# Changes to a minibinder against Devosia PTS sugar transporter subunit IIA

The target is PTS sugar transporter subunit IIA from Devosia.

Target sequence: MNITDLIGPADVYLNVELGNKKEVLRFLSDRVSEKCRSQSSECRNALAAREKLGSTAIGAGIAFPHAQLDGLDRALAIFVRPAHPVPYAAADEGPVDLILMLLSPSGATREHLDGLSSFARALRSQGVVQKLREAQTEDDVIAALQDRT

Starting binder sequence: SLEEELRILLREFDRFLELMREAFDRVERPRPPSGSPPDEEFERLYRVFDLGFLRFLREIIRLRRELEREERRRRRRRRRRR

Folding the sequences together gives this model.
Amino acid sequence: MNITDLIGPADVYLNVELGNKKEVLRFLSDRVSEKCRSQSSECRNALAAREKLGSTAIGAGIAFPHAQLDGLDRALAIFVRPAHPVPYAAADEGPVDLILMLLSPSGATREHLDGLSSFARALRSQGVVQKLREAQTEDDVIAALQDRT
Amino acid sequence: SLEEELRILLREFDRFLELMREAFDRVERPRPPSGSPPDEEFERLYRVFDLGFLRFLREIIRLRRELEREERRRRRRRRRRR
Repeated sequence: MNITDLIGPADVYLNVELGNKKEVLRFLSDRVSEKCRSQSSECRNALAAREKLGSTAIGAGIAFPHAQLDGLDRALAIFVRPAHPVPYAAADEGPVDLILMLLSPSGATREHLDGLSSFARALRSQGVVQKLREAQTEDDVIAALQDRT
Repeated sequence: SLEEELRILLREFDRFLELMREAFDRVERPRPPSGSPPDEEFERLYRVFDLGFLRFLREIIRLRRELEREERRRRRRRRRRR
């Protein structure tokens, strides 16, 4: 799966004012409803349900919210870098400043797994994460995510 | 060493991802009719994947941070030779 099939510059949001995890999930779900045939409340509920099973914060200020959603017509990803680090997980994990969401249709589990794997390989790279933090434009973010070296 | 531990963990993560893809290929099915009970084997397999990949990712990130701290300490000791 090619990352550019899931995320383009229009799916990147830099310097967003967000105060907490609830606001993050609302922001993400609102953006999904602008891009795909889905209701924001259903997306927010799916993301929240996944977070209840265990936070998707993975350390070093990174959160990786993800879910599958009925009625979604394609998989998509959204990248957010908040203006200020956001309280997101349990207090001992620290605040989050990089958020990468993956949302897939229900029944597209293989596609979902492939997308999660592709983004996980990107996020495990310190070079990629550093480029995401230093990105000045939406295109910089896309370029960093495509860095497979 | 931390470098060796990280290399091993990265290799294990890649193997985990591949094994999960293979397992899903064995059990992947058309979406069940509305109202059908969930496919328990499929749901269990997805839960194993979902929890496992995050666990790997967290540990990889933790080891990278530890390695960076160790490298900074080595550089400072070399600079302070007198």

All structures and binding outcomes described here are computed predictions, not measurements.

## Leu17 to Ile, Leu57 to Val

Changing Leu17 to Ile and Leu57 to Val in the binder weakens predicted binding relative to the start. In helix 1, Ile17 only grazes target Ser117, where leucine packed. In helix 2, the shorter Val57 keeps target Ile58 but loses Ala120 and Arg124. Poorer packing at either site could be responsible.

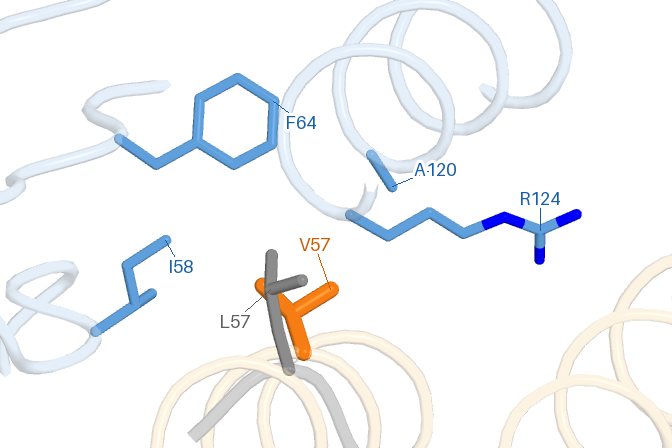
Leu57 to Val near target Ile58, Ala120 and Arg124, with the old side chain gray, the new one orange and target residues blue. Each close-up shows one of several predicted models, with close polar atoms joined by dashes; the text follows the consensus of the predictions, so the two can differ.

## Tyr46 to Ser, Leu54 to Tyr, Leu57 to Arg

Together, Tyr46 to Ser, Leu54 to Tyr and Leu57 to Arg push predicted binding sharply downward. The mutant cannot be placed reliably, so its contacts are unknown. Serine probably cannot replace tyrosine's hydrogen bond to target His112, Tyr54 may crowd target Thr56 and His66, and Arg57 would bring charge to nonpolar target Ile58 and Ala120.

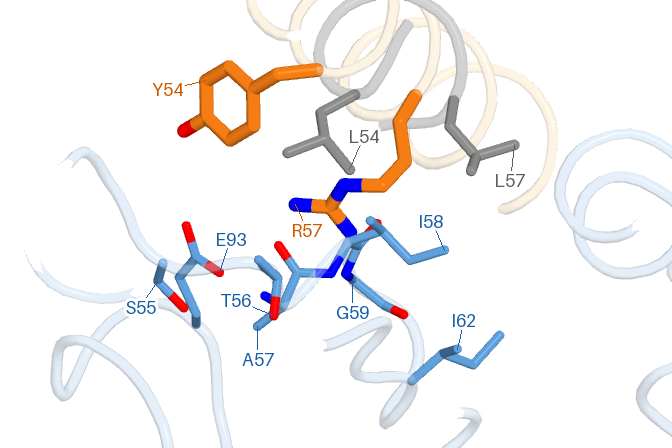
Leu57 to Arg and Leu54 to Tyr, laid onto the earlier pose near target Thr56, Ile58 and Ile62.

## Leu10 to Met, Phe42 to Val

The mutant with Leu10 to Met and Phe42 to Val looks like an improvement in the prediction. Both positions keep their partners, target Arg124 and Thr109 respectively, while binder Arg64 gains contact with target Gln126. These small differences do not clearly explain the gain. This mutant becomes the running best.

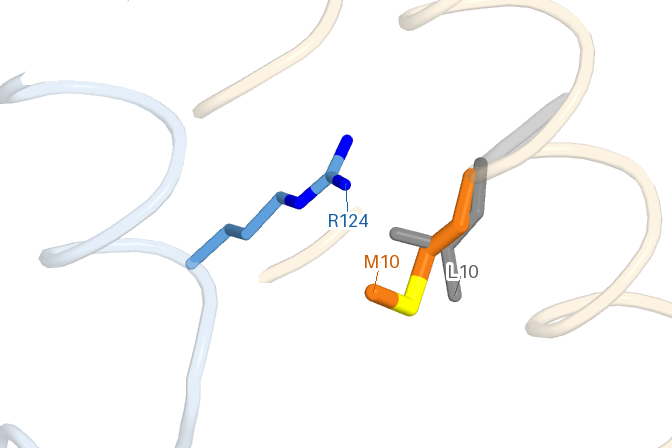
Leu10 to Met beside target Arg124.

## Leu17 to Met, Leu54 to Met, Arg65 to Val

What Leu17 to Met, Leu54 to Met and Arg65 to Val do to predicted binding is strengthen it. Met17 keeps target Ser117 and trades Arg121 for Leu113, while Met54 shifts from target His66 to Thr56 and Ile58. Flexible methionine may reach these nonpolar surfaces better, though neither change is isolated. Position 65 still only brushes target Ala60, and binder Glu28 gains a hydrogen bond to target Thr109. All three changes join the running best.

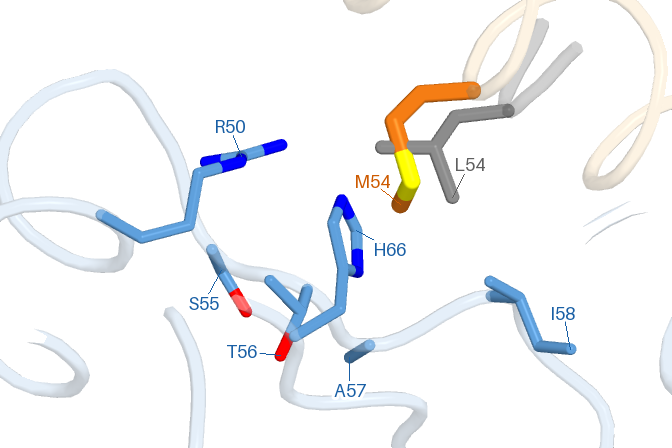
Leu54 to Met near target Thr56, Ile58 and His66.

## Glu28 to Pro, Phe49 to Leu, Met54 to Leu

Changing Glu28 to Pro, Phe49 to Leu and Met54 to Leu weakens modelled binding. Proline in the binder's loop loses the hydrogen bond to target Thr109, and Leu54 returns to target His66, leaving Thr56 and Ile58. Leu49 still meets target Leu113 and Leu116, although its smaller surface may also contribute to the loss.

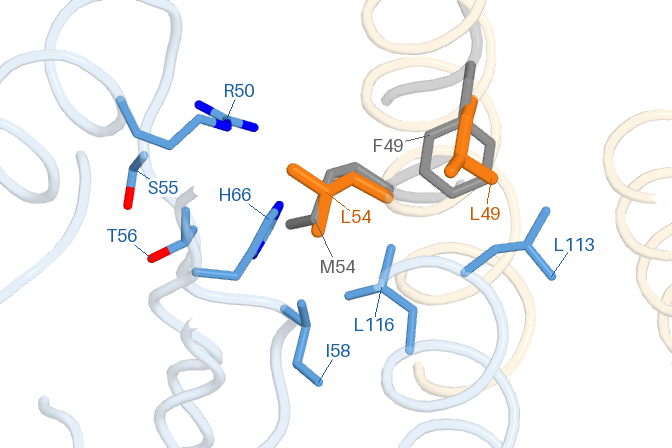
Met54 to Leu and Phe49 to Leu near target Ile58, His66, Leu113 and Leu116.

## Arg21 to Lys, Leu63 to Ser

Arg21 to Lys with Leu63 to Ser moves predicted binding little either way. Lysine keeps the salt bridge to target Asp114 but loses the hydrogen bond to Ser117, suggesting that the charge matters more. Binder position 63 has no stable target contact before or after. Neither change is kept.

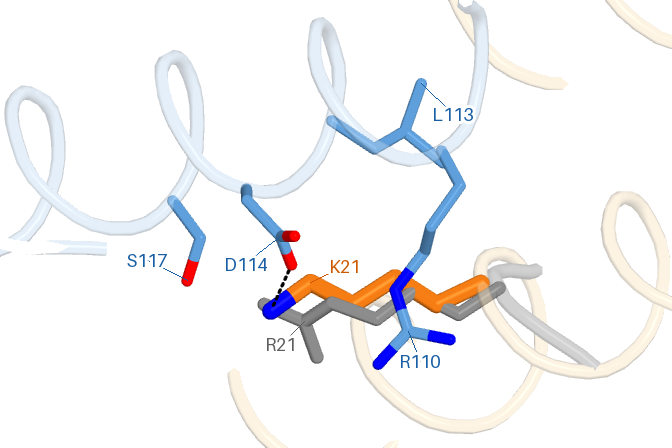
Arg21 to Lys near target Arg110, Asp114 and Ser117.

## Glu28 to Gln, Ile60 to Ala

The mutant with Glu28 to Gln and Ile60 to Ala looks neutral in the prediction. Glutamine preserves the hydrogen bond to target Thr109, which apparently needs no charge, and even the small Ala60 rests against target Arg124. The running best is unchanged.

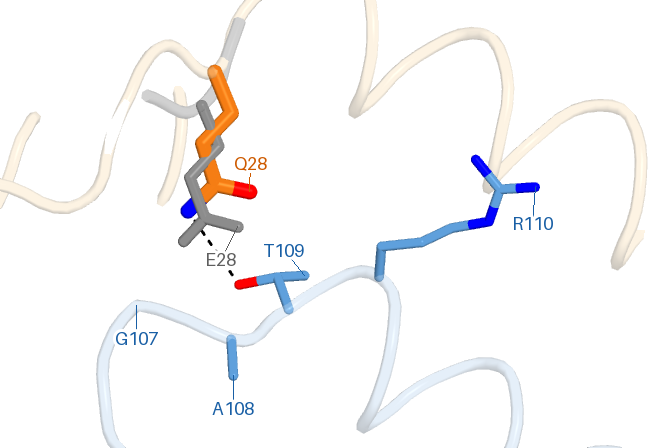
Glu28 to Gln beside target Thr109.

## Arg64 to His, Glu68 to Tyr

The predicted effect of Arg64 to His and Glu68 to Tyr is to weaken binding. His64 still bonds to the backbone of target Arg124 but leaves Ser125 and Gln126. Tyr68 loses glutamate's contact with target Gln126 and its hydrogen bond to the Gly127 backbone. A looser hold on this target loop is the likely cost.

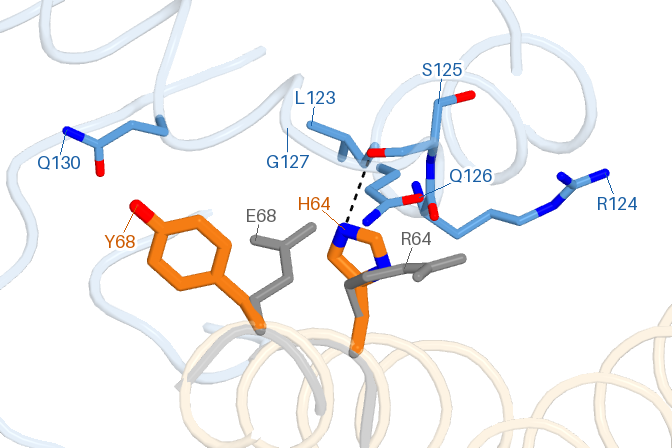
Arg64 to His and Glu68 to Tyr along target Arg124 through Gly127.

## Met10 to Phe, Glu28 to Gly, Arg64 to Tyr

Changing Met10 to Phe, Glu28 to Gly and Arg64 to Tyr greatly weakens predicted binding. Both new aromatic residues contact target Arg124, but Gly28 lets go of target Thr109 and may loosen the binder's loop. Binder Met54, Ile60 and Glu68 also lose contacts, so the bulky rings may shift the wider fit.

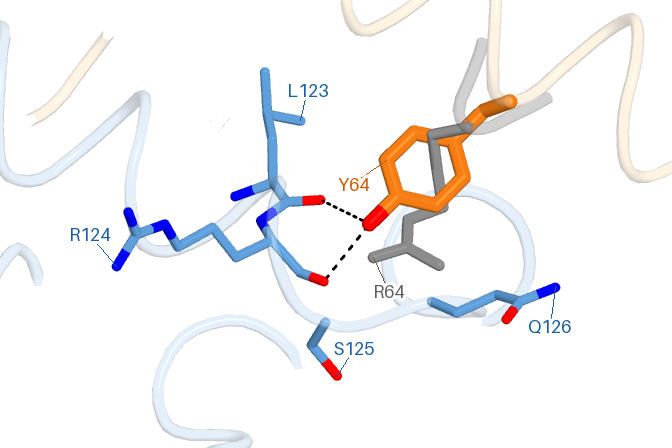
Arg64 to Tyr near target Leu123, Arg124 and Gln126.

## Met17 to Phe, Asp50 to Tyr, Arg58 to Met

Together, Met17 to Phe, Asp50 to Tyr and Arg58 to Met push computed binding far downward. Tyr50 lies against target Arg50 and His66 without aspartate's salt bridge and hydrogen bond. Met58 keeps target Ile58 but cannot donate arginine's hydrogen bonds to the backbone of target Ser55 and Ala57. These polar losses plausibly dominate, though Phe17 also trades target Leu113 for Leu116.

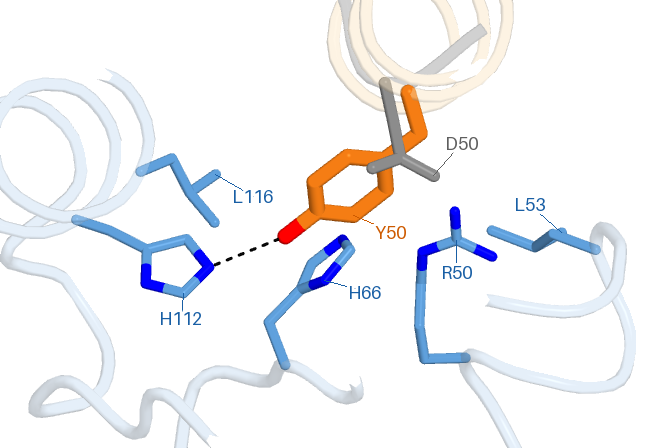
Binder Asp50 to Tyr near target Arg50 and His66.

## Arg21 to Lys, Arg64 to Ser

The mutant with Arg21 to Lys and Arg64 to Ser looks level with the running best in predicted binding. Lys21 again pairs with target Asp114. Ser64 touches target Gln126 but loses the bond to the Arg124 backbone, which therefore appears dispensable. Neither change is carried forward.

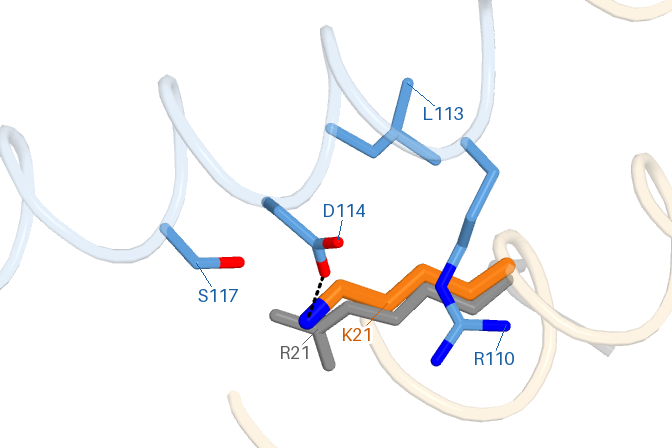
Arg21 to Lys beside target Leu113 and Asp114.

## Arg31 to Trp, Leu57 to Met

What Arg31 to Trp and Leu57 to Met do to modelled binding is weaken it. Binder loop position 31 makes no lasting target contact with either side chain. Met57 keeps target Ile58 and Ala120 but loses Phe64, which leucine reaches in the running best. Leucine's branched shape probably fits better, though a loop effect cannot be excluded.

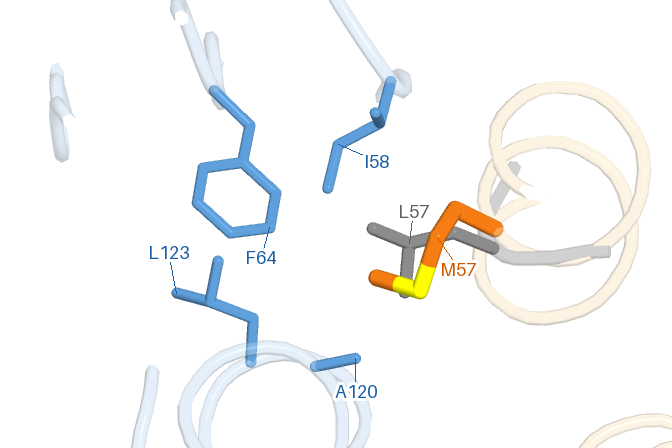
Leu57 to Met near target Ile58, Phe64 and Ala120.

## Phe49 to Ile, Phe53 to Trp

Changing Phe49 to Ile and Phe53 to Trp weakens predicted binding. Ile49 loses target Leu116 and scarcely reaches Leu113. The larger Trp53 keeps target Phe64 and Leu116 but exchanges Ala120 for His66. Either change may disturb the hydrophobic center of the interface.

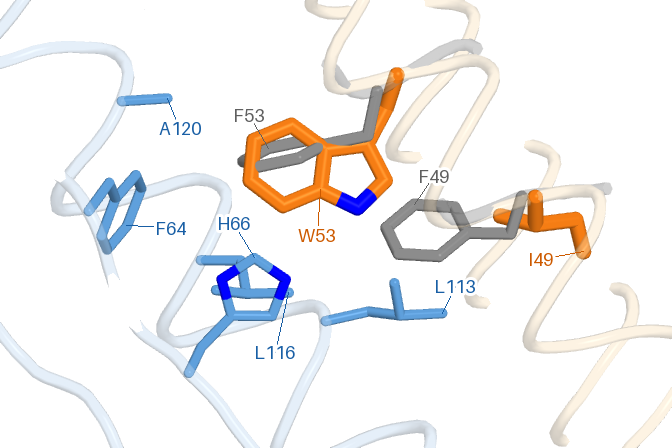
Phe53 to Trp and Phe49 to Ile near target Phe64, His66, Leu113 and Leu116.

## Tyr46 to Leu, Asp50 to Gln, Glu71 to Asn

Tyr46 to Leu, Asp50 to Gln and Glu71 to Asn push predicted binding downward. Leu46 loses the hydrogen bond to target His112, and the shorter Asn71 loses that to target Gln126. Neutral Gln50 hydrogen-bonds to target Arg50 and His66 but forms no salt bridge. Each polar loss could contribute.

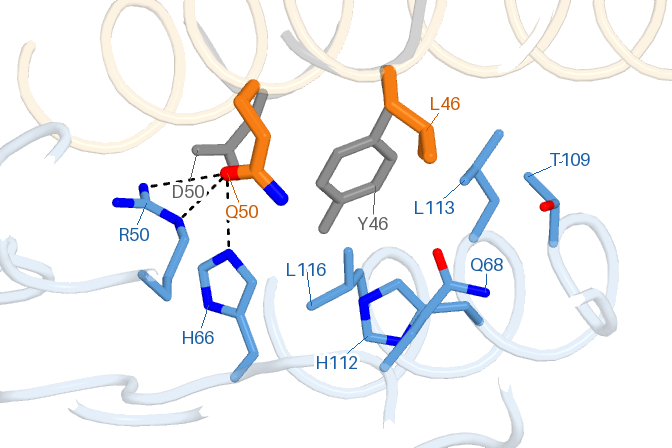
Binder Asp50 to Gln and Tyr46 to Leu near target Arg50, His66 and His112.

## Phe13 to Met, Tyr46 to Phe, Phe53 to Trp

The mutant with Phe13 to Met, Tyr46 to Phe and Phe53 to Trp looks like a step backward in the prediction. Met13 only skims target Ala120, where the ring packed. Phe46 touches more target residues but lacks the hydroxyl to bond with target His112. Trp53 keeps its partners and adds target His66, so broader contact apparently does not offset the losses.

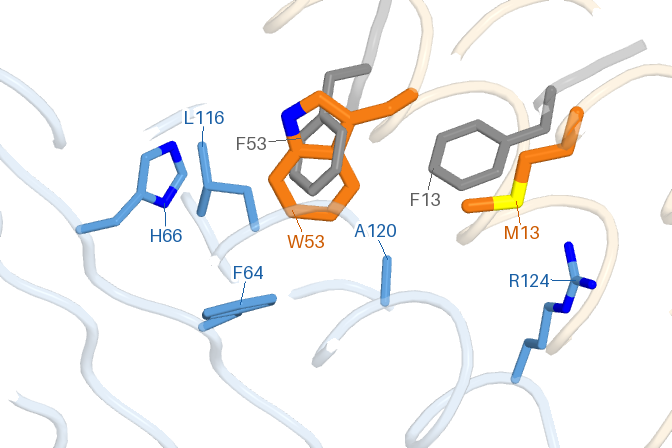
Phe53 to Trp and Phe13 to Met near target Phe64, His66, Ala120 and Arg124.

## Phe13 to Val, Glu68 to Leu

The predicted effect of Phe13 to Val and Glu68 to Leu is to weaken binding greatly. The small Val13 no longer reaches target Ala120. Nonpolar Leu68 loses the hydrogen bond to the backbone of target Gly127 and hardly meets Gln126. Either loss may matter, as earlier mutants involving these positions also suggest.

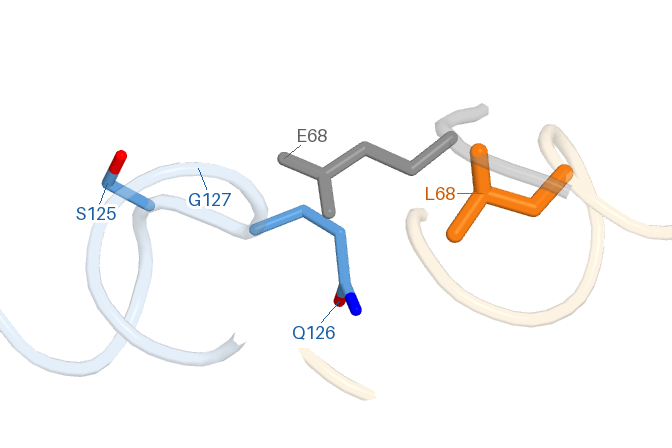
Glu68 to Leu beside target Ser125, Gln126 and Gly127.

## The overall best design and what the target favors

The overall best design carries Leu10 to Met, Leu17 to Met, Phe42 to Val, Leu54 to Met and Arg65 to Val. Its predicted binding is far better than the start's, and its interface is modelled with confidence.

Final binder sequence: SLEEELRILMREFDRFMELMREAFDRVERPRPPSGSPPDEEVERLYRVFDLGFMRFLREIIRLRVELEREERRRRRRRRRRR

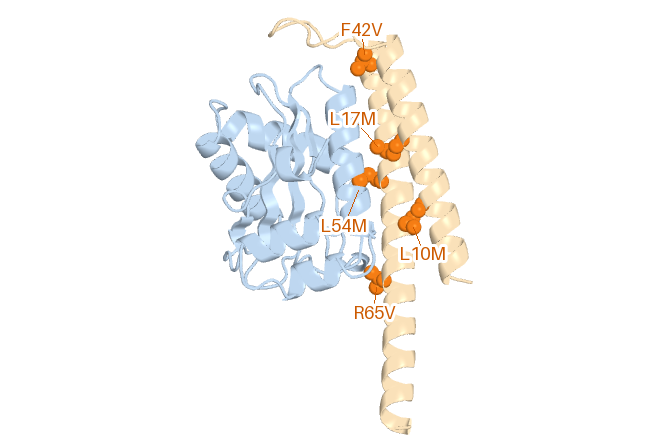
The final complex, with the target pale blue, the binder pale orange and side chains that differ from the start as orange spheres.

Because every mutant combines changes, preferences at single positions are inferences. The predictions favor a hydrophobic center in which binder Phe13, Phe49, Phe53 and Leu57 cover target Ile58, Phe64, Leu113, Leu116 and Ala120, supported by flexible methionines at binder positions 10, 17 and 54.

Around this center, they favor matched polar groups: Asp50 for target Arg50 and His66, Tyr46 for target His112, Arg58 and Glu68 for the target's loop backbones, a positive residue at 21 for target Asp114, and Glu or Gln at 28 for target Thr109. Binder Asp14 and Asp25 form salt bridges with target arginines but are not varied.

Alanine at binder position 60 and serine at 63 or 64 appear tolerated. The predictions argue against smaller side chains at 13, 49 and 57, methionine or arginine at 57, tryptophan at 53, aromatic rings at 64, and removing the polar contacts at 28, 46, 50, 58 and 68.